# Designing a minibinder against the terminase small subunit

Target, the terminase small subunit: MTEKEIKEEEQRITNLNEYYLELFCPPDEDNEGRKEFDKMKGLILNLARCEAGLEQLHEALQESGGIVLRHPRNPQLLKANPLNAEIVKQRAQMVNIMQMLERHLGSNADYEEDELNEFM

Starting binder: MREKARKAAKTLLRLSRRFAKRRERIAERRGNSEKKAEIGRRSISFFIRHAIDAIETLRIEERS

Predicted starting complex, target first:
């Protein structure tokens, strides 16, 4: 990765980490929520890193020619882009972290996912 | 394989909407940050793209 790409990823990680910290941070007066939030901080940072990394992998996939690659010297030779396998692995990790964070929220009386469920 | 890809896509979309709903509650309670709203919109769009890509990868494999 270039120096510019490394700096951009670091900034994205910082922005996402701050976003998720605010997303999960309880009200000031909720001391029990504060204890649970402290347990989540590591997961939140890992989620931010994983999401930023997946964005970089997706950009690299697009720049390298997409899902299927042509050999530069013999375009009849086709192969799967090796970035695909890494994207699938990191996506699974990201979903796992999101599920762990969801469990830390406890009872969720927010908007149910009826519209999404109907669509699915 | 088809069922597994559909479950992964459904899970990702469910989680993204749950996080988006929580963001709305934060905005109502603490006020809206345009920077945070933009970060969240990009993240949700990213999650939707990955759900679509999971399904599309399965369809490509079925054709081969």
């Amino acid at each position: 990765m270039t120096e510019k790409e490394i700096k951009e990823e670091e900034q994205r990680i910082t922005n996402l980490n701050e976003y998720y910290l605010e997303l999960f941070c309880p009200p000031d007066e909720d001391n029990e929520g504060r204890k649970e939030f402290d347990k989540m901080k590591g997961l939140i940072l890992n989620l931010a890193r994983c999401e930023a990394g997946l964005e970089q992998l997706h950009e690299a996939l697009q720049e390298s020619g997409g899902i299927v690659l042509r050999h530069p010297r013999n375009p009849q030779l086709l192969k799967a882009n090796p970035l695909n396998a890494e994207i699938v692995k990191q996506r699974a990790q990201m979903v796992n972290i999101m599920q762990m964070l969801e469990r830390h929220l406890g009872s969720n009386a927010d908007y149910e996912e009826d519209e999404l469920n109907e669509f699915m | 394989m088809r069922e597994k890809a559909r479950k992964a896509a459904k899970t990702l979309l469910r989680l993204s909407r749950r996080f988006a709903k929580r963001r709305e509650r934060i905005a109502e309670r603490r006020g809206n940050s345009e920077k945070k709203a933009e970060i969240g919109r990009r993240s949700i769009s990213f999650f939707i793209r990955h759900a679509i890509d999971a399904i599309e990868t399965l369809r490509i494999e079925e054709r081969s």

All structures and binding effects here are computed predictions, not measurements.

## Trial 1

Problem: What does R22N do to the starting binder?

Solution: It brings a large predicted loss. Binder R22 hydrogen-bonds to target L23's backbone and lies against L23 and L105. Asparagine is probably too short for this, and the variant cannot be placed reliably.

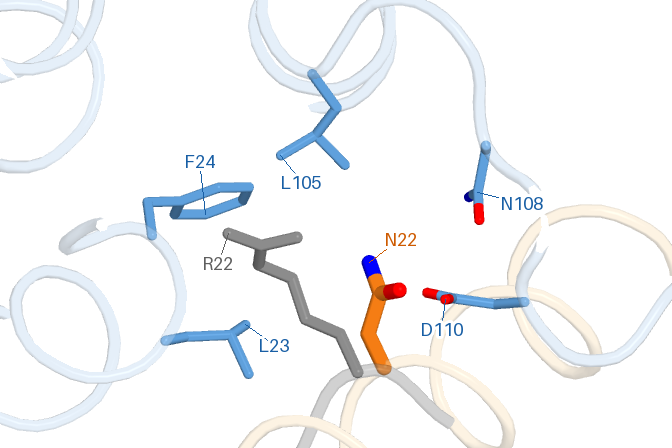
R22N overlaid on the earlier pose near target L23 and L105, with the old side chain gray, the new orange and target residues blue. Here and below, any dashes link polar atoms that lie close in one sampled model; the text follows the consensus of the predictions, so the two can differ.

## Trial 2

Problem: How does R29Q compare?

Solution: It scores about level with the start, which remains the current lead. Neither side chain makes lasting contact with the target.

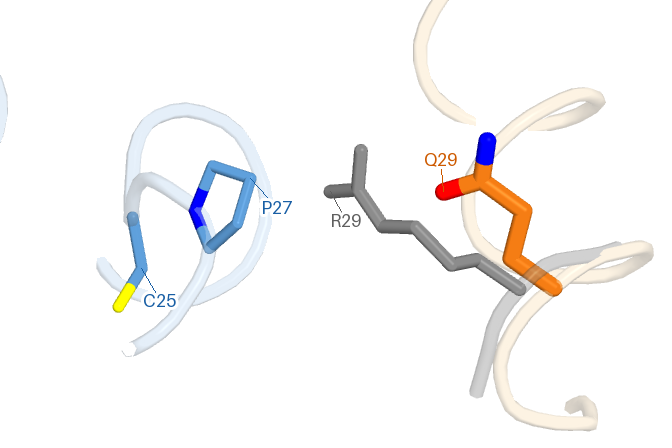
R29Q near target C25 and P27.

## Trial 3

Problem: What follows from H50R?

Solution: The modelled interface deteriorates. Binder H50 rests on target L54 and R91 and hydrogen-bonds to R91. Arginine leaves the pose uncertain, perhaps because its positive charge repels R91.

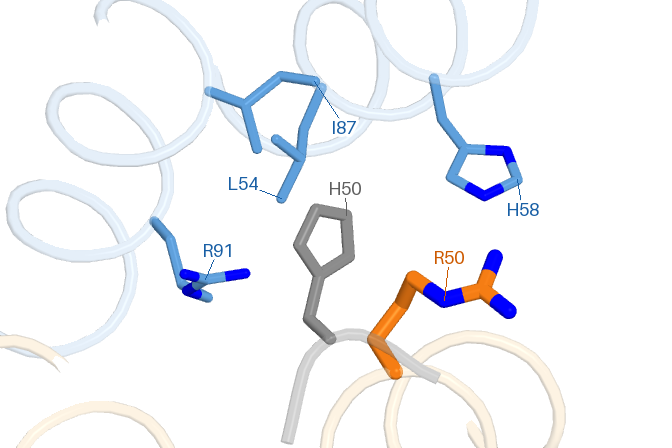
H50R near target L54, H58 and R91.

## Trial 4

Problem: What does a hydroxyl do in F46Y?

Solution: The variant scores below the current lead. Binder F46 nestles against target E51, L54, E55 and M94. Tyrosine hydrogen-bonds to the backbone of L54 and E55 but leaves E51 and M94, and binder H50 loses its bond to R91. The new bonds apparently fail to compensate.

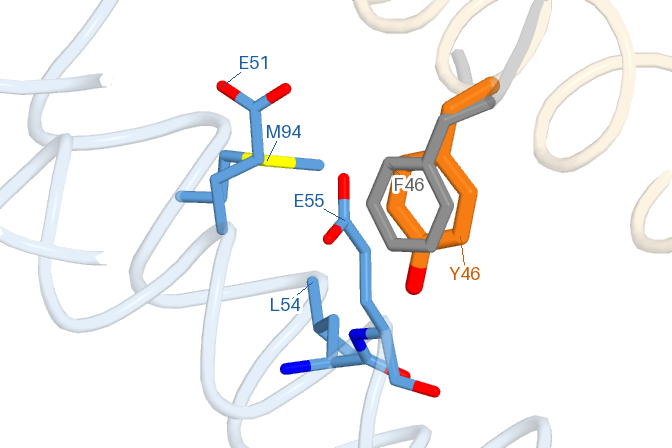
F46Y among target E51, L54, E55 and M94.

## Trial 5

Problem: How does the larger ring of F47W fare?

Solution: It is predicted to diminish binding. Tryptophan keeps target M94 and M98, trades E51 for L47 and hydrogen-bonds to Y20. However, binder L12 loses target M98, so the extra bulk may disturb neighboring packing.

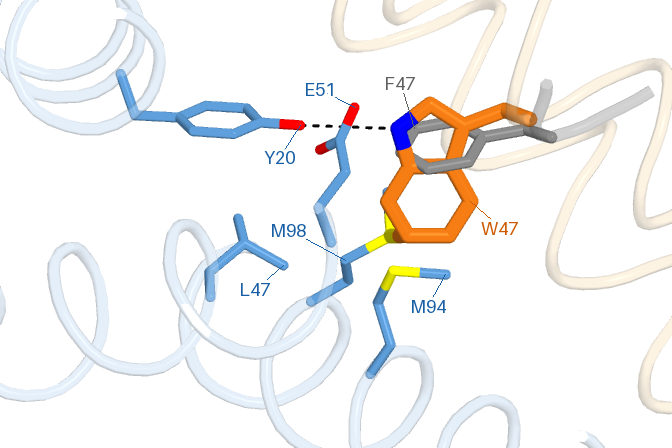
F47W among target Y20, L47, M94 and M98.

## Trial 6

Problem: What happens with S43G?

Solution: The design is inferior by the score, with no dependable pose. Binder S43 hydrogen-bonds to target Y20 and E51. Glycine lacks the hydroxyl and may also loosen the binder's second helix.

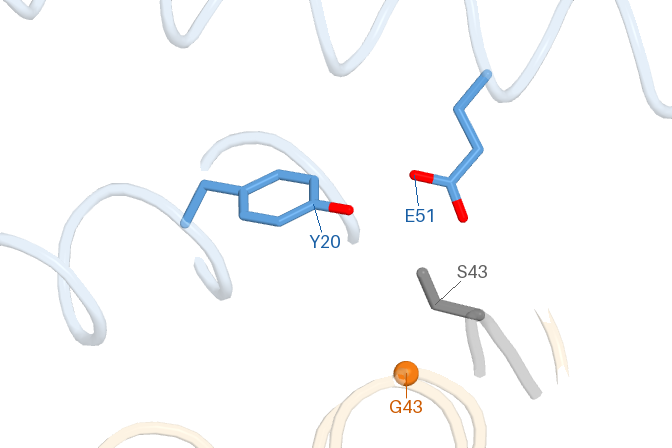
S43G overlaid on the earlier pose beside target Y20 and E51.

## Trial 7

Problem: What does moving a methyl branch do in L12I?

Solution: The modelled interface improves, and this becomes the current lead. In the binder's first helix, leucine touches target V95 and M98, whereas isoleucine touches R91, M94 and V95. Its shape may suit this helical surface better. Binder R30 also gains a salt bridge with target E22.

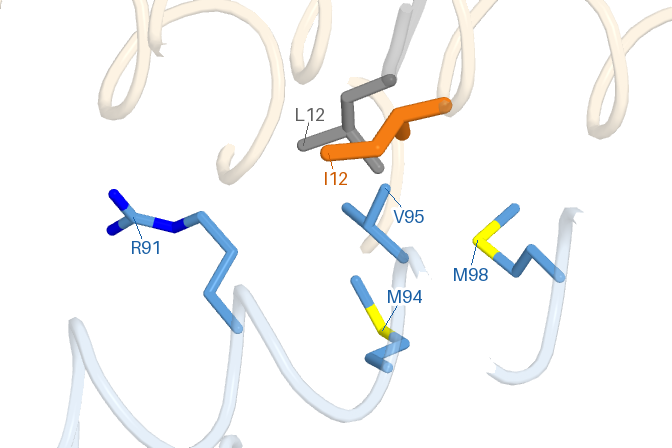
L12I beside target R91, M94, V95 and M98.

## Trial 8

Problem: How do R22N and H50Q fare together?

Solution: They score far below the current lead. Binder R22 was against target L23 and F24, and H50 against L54 with a hydrogen bond to R91, but now no convincing pose emerges. R22N already carried a large penalty in trial 1, so H50Q cannot be judged here.

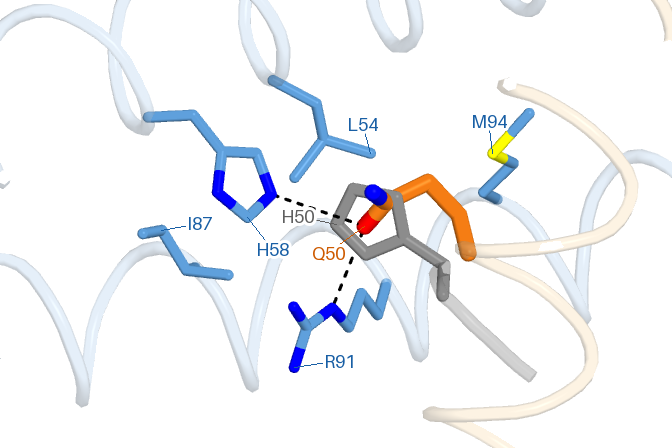
H50Q near target L54, H58 and R91.

## Trial 9

Problem: What is the effect of R18I?

Solution: The predicted loss is large. Binder R18 forms a salt bridge with target E102 and leans on L105 and Y111, while isoleucine only grazes L105 and A109. The binder shifts, and its I12 leaves target M94 and V95. Arginine's reach and charge probably help hold this helix in place.

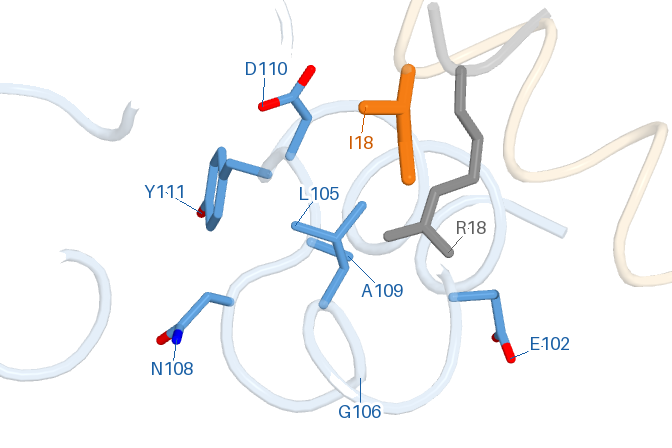
R18I near target E102, L105, A109 and Y111.

## Trial 10

Problem: How does R22N behave in the L12I design?

Solution: Again it is predicted to diminish binding sharply. Without binder R22 against target L23 and F24, the placement is uncertain, which supports the need for a long side chain.

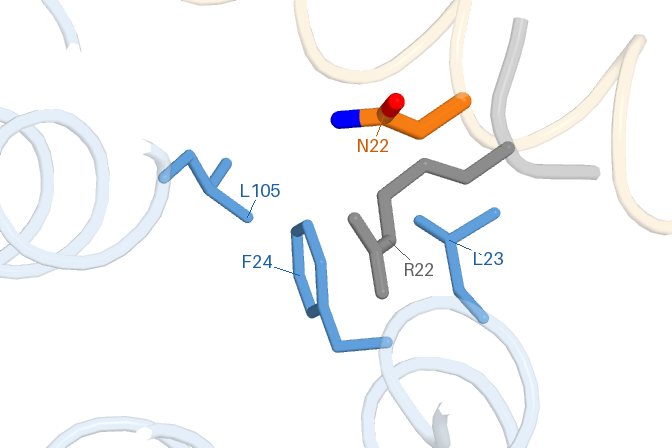
R22N near target L23, F24 and L105.

## Trial 11

Problem: What does H50Q do alone?

Solution: It gives a predicted gain and joins L12I in the current lead. Glutamine gives up histidine's contact with target L54 but keeps the hydrogen bond to R91 and adds one to H58. A flexible, neutral amide seems well suited to bridging them.

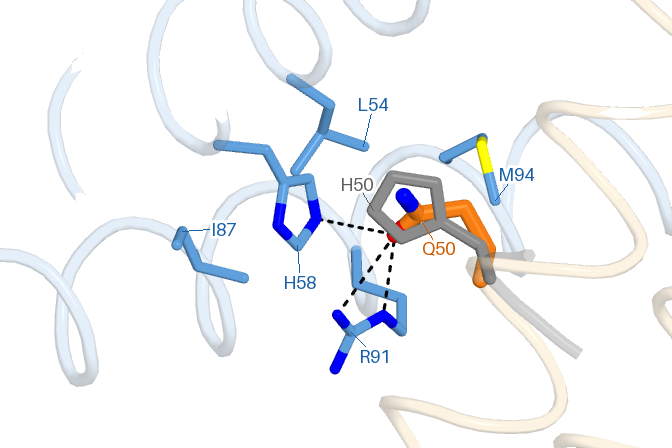
H50Q beside target L54, H58 and R91.

## Trial 12

Problem: What comes of F46D?

Solution: The modelled interface deteriorates badly, and no trustworthy pose remains. Aspartate removes the ring that covers target L54 and M94 and probably brings negative charge too close to E51 and E55.

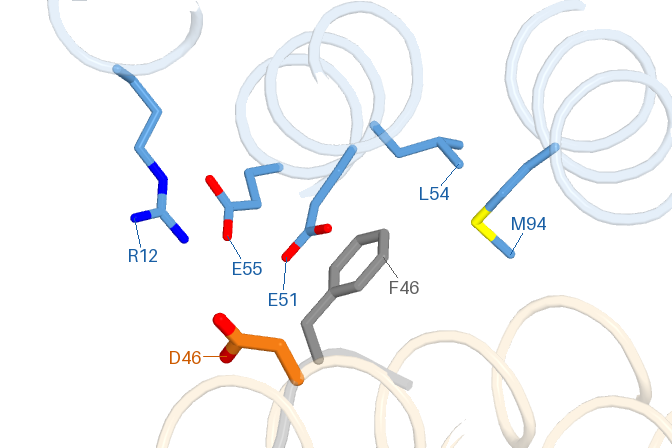
F46D overlaid on the earlier pose near target E51, L54, E55 and M94.

## Trial 13

Problem: How does F47L compare with the current lead?

Solution: The two are roughly tied by the score, so F47 stays. Leucine touches target M94 and M98 just as phenylalanine does, suggesting that moderate hydrophobic bulk suffices without a ring.

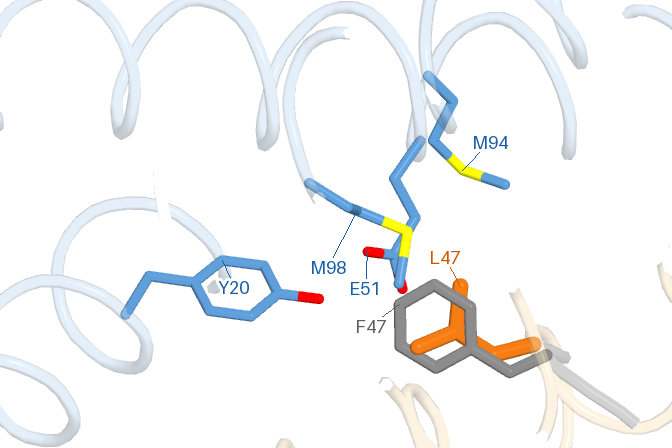
F47L beside target M94 and M98.

## Trial 14

Problem: What does Q50K do?

Solution: It scores far below the current lead. Binder Q50 links target H58 and R91, whereas lysine yields no reliable placement. Lysine cannot accept a hydrogen bond from R91 and likely repels it.

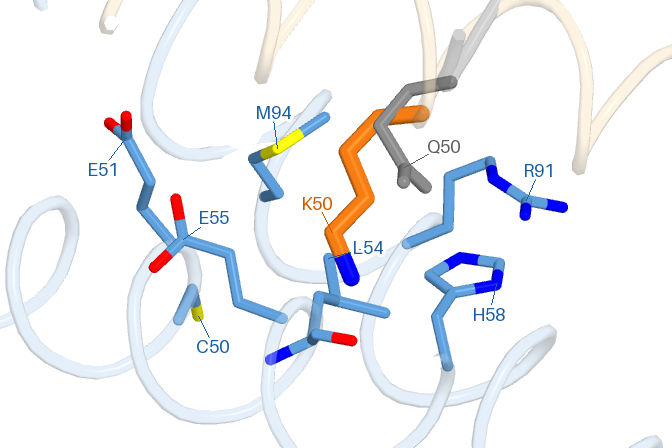
Q50K overlaid on the earlier pose near target H58 and R91.

## Trial 15

Problem: What is the combined effect of F19V and R29E?

Solution: The pair brings a predicted loss. Binder F19 spans target Y20, L23, F24, M98 and L105, but valine reaches only L23, and binder R18 loses its salt bridge to E102. Binder position 29 stays clear of the target, making valine the likelier cause, though this trial cannot separate the swaps.

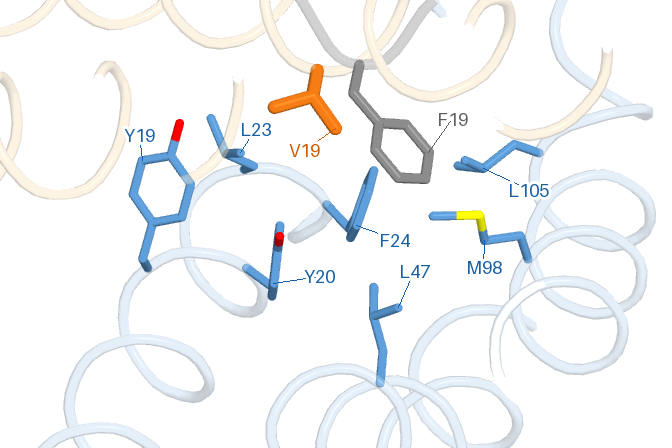
F19V near target Y20, L23, F24, M98 and L105.

## Trial 16

Problem: How does F46E fare?

Solution: It is inferior by the score. Of the ring's target partners, glutamate retains only E55, whose negative charge it shares. As with tyrosine and aspartate, added polarity seems a poor exchange for phenylalanine's packing.

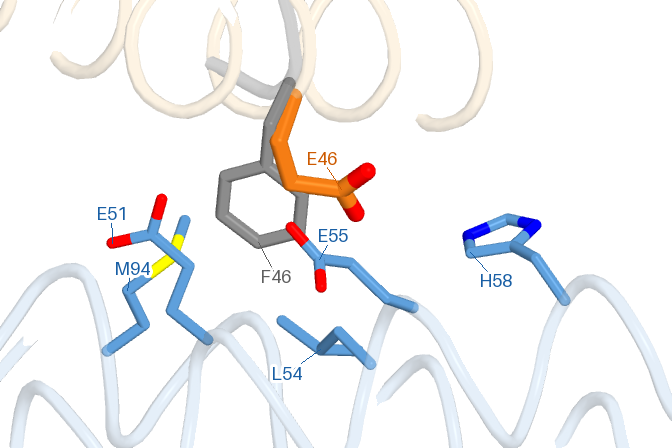
F46E near target E51, L54, E55 and M94.

## Trial 17

Problem: What happens with Q50R?

Solution: A large predicted loss follows. Glutamine's bonds to target H58 and R91 give way to an uncertain pose. Every positively charged replacement here has scored lower, consistent with repulsion from R91.

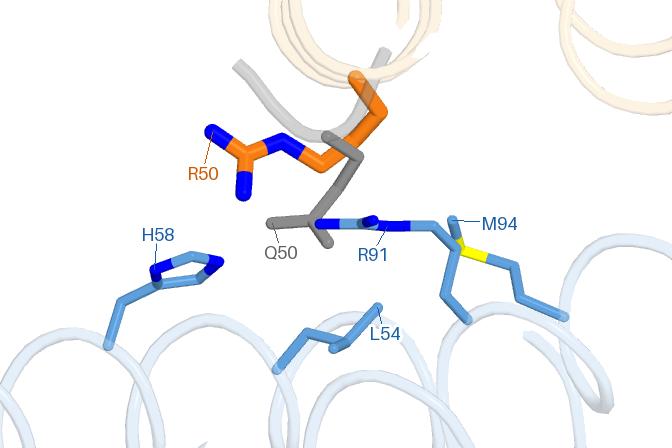
Q50R near target H58 and R91.

## Trial 18

Problem: What does F19V do alone?

Solution: It is predicted to diminish binding greatly. Valine again touches only target L23, and binder R18 again loses its salt bridge to E102. Valine appears too small for this hydrophobic patch. The contacts do not explain the milder loss alongside R29E.

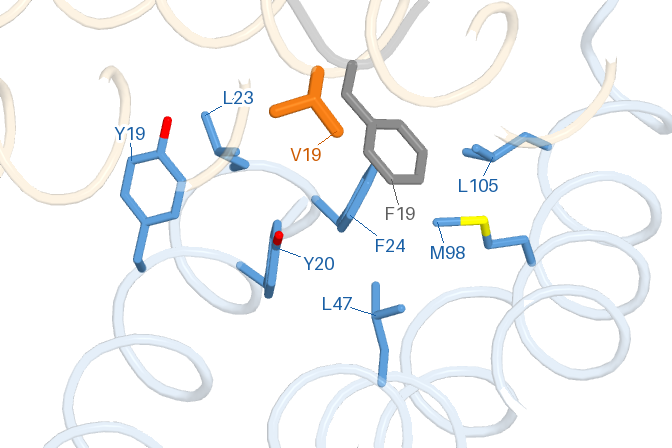
F19V beside target Y20, L23 and F24.

## Trial 19

Problem: What results from F19L with L58A?

Solution: The pair is predicted to boost binding, and both swaps are kept. Leucine loses target M98 and L105 but, unlike valine, retains Y20 and F24 along with L23. Binder I12 picks up M98 and binder F47 picks up Y20, although the R18 salt bridge disappears. Binder position 58 has no stable target contact before or after. Repacking may explain the gain, but neither swap is tested alone.

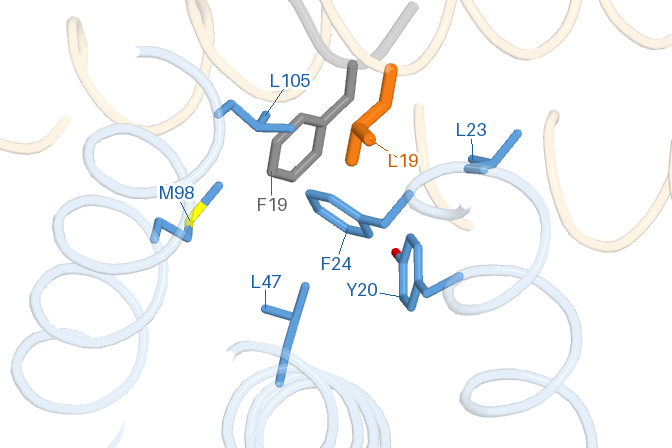
F19L among target Y20, L23, F24 and M98.

## What the target wants

The best design carries L12I, F19L, H50Q and L58A. It scores far above the start and has a confidently predicted interface.

Final binder: MREKARKAAKTILRLSRRLAKRRERIAERRGNSEKKAEIGRRSISFFIRQAIDAIETARIEERS

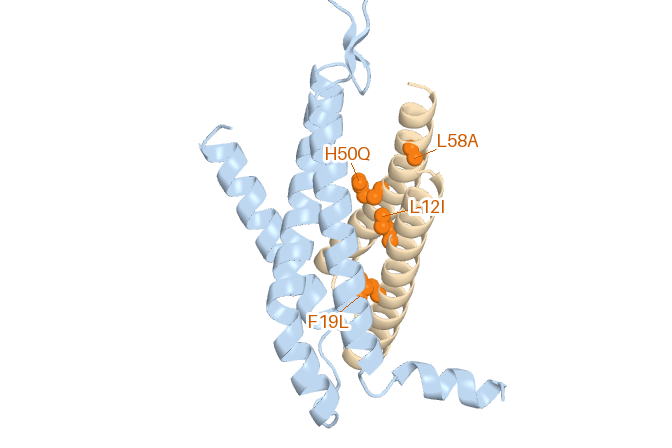
The final complex, with the target pale blue, the binder pale orange and side chains changed from the start as orange spheres.

The predictions favor a hydrophobic center with well-fitted side chains. On the binder, that means isoleucine at 12 against target M94, V95 and M98, and leucine at 19, tested only with L58A, against Y20, L23 and F24. Phenylalanine suits binder position 46, over target L54 and M94, and phenylalanine or leucine suits 47, against M94 and M98.

Around that center, they favor binder S43 bonding to target Y20 and E51, and neutral Q50 bridging H58 and R91. Long arginines are preferred at binder positions 18 and 22, which finish against target L105 and the L23 backbone, respectively.

They disfavor positive charge at binder position 50, acids or tyrosine at 46, tryptophan at 47, glycine at 43, and shortening to isoleucine at 18, valine at 19 or asparagine at 22.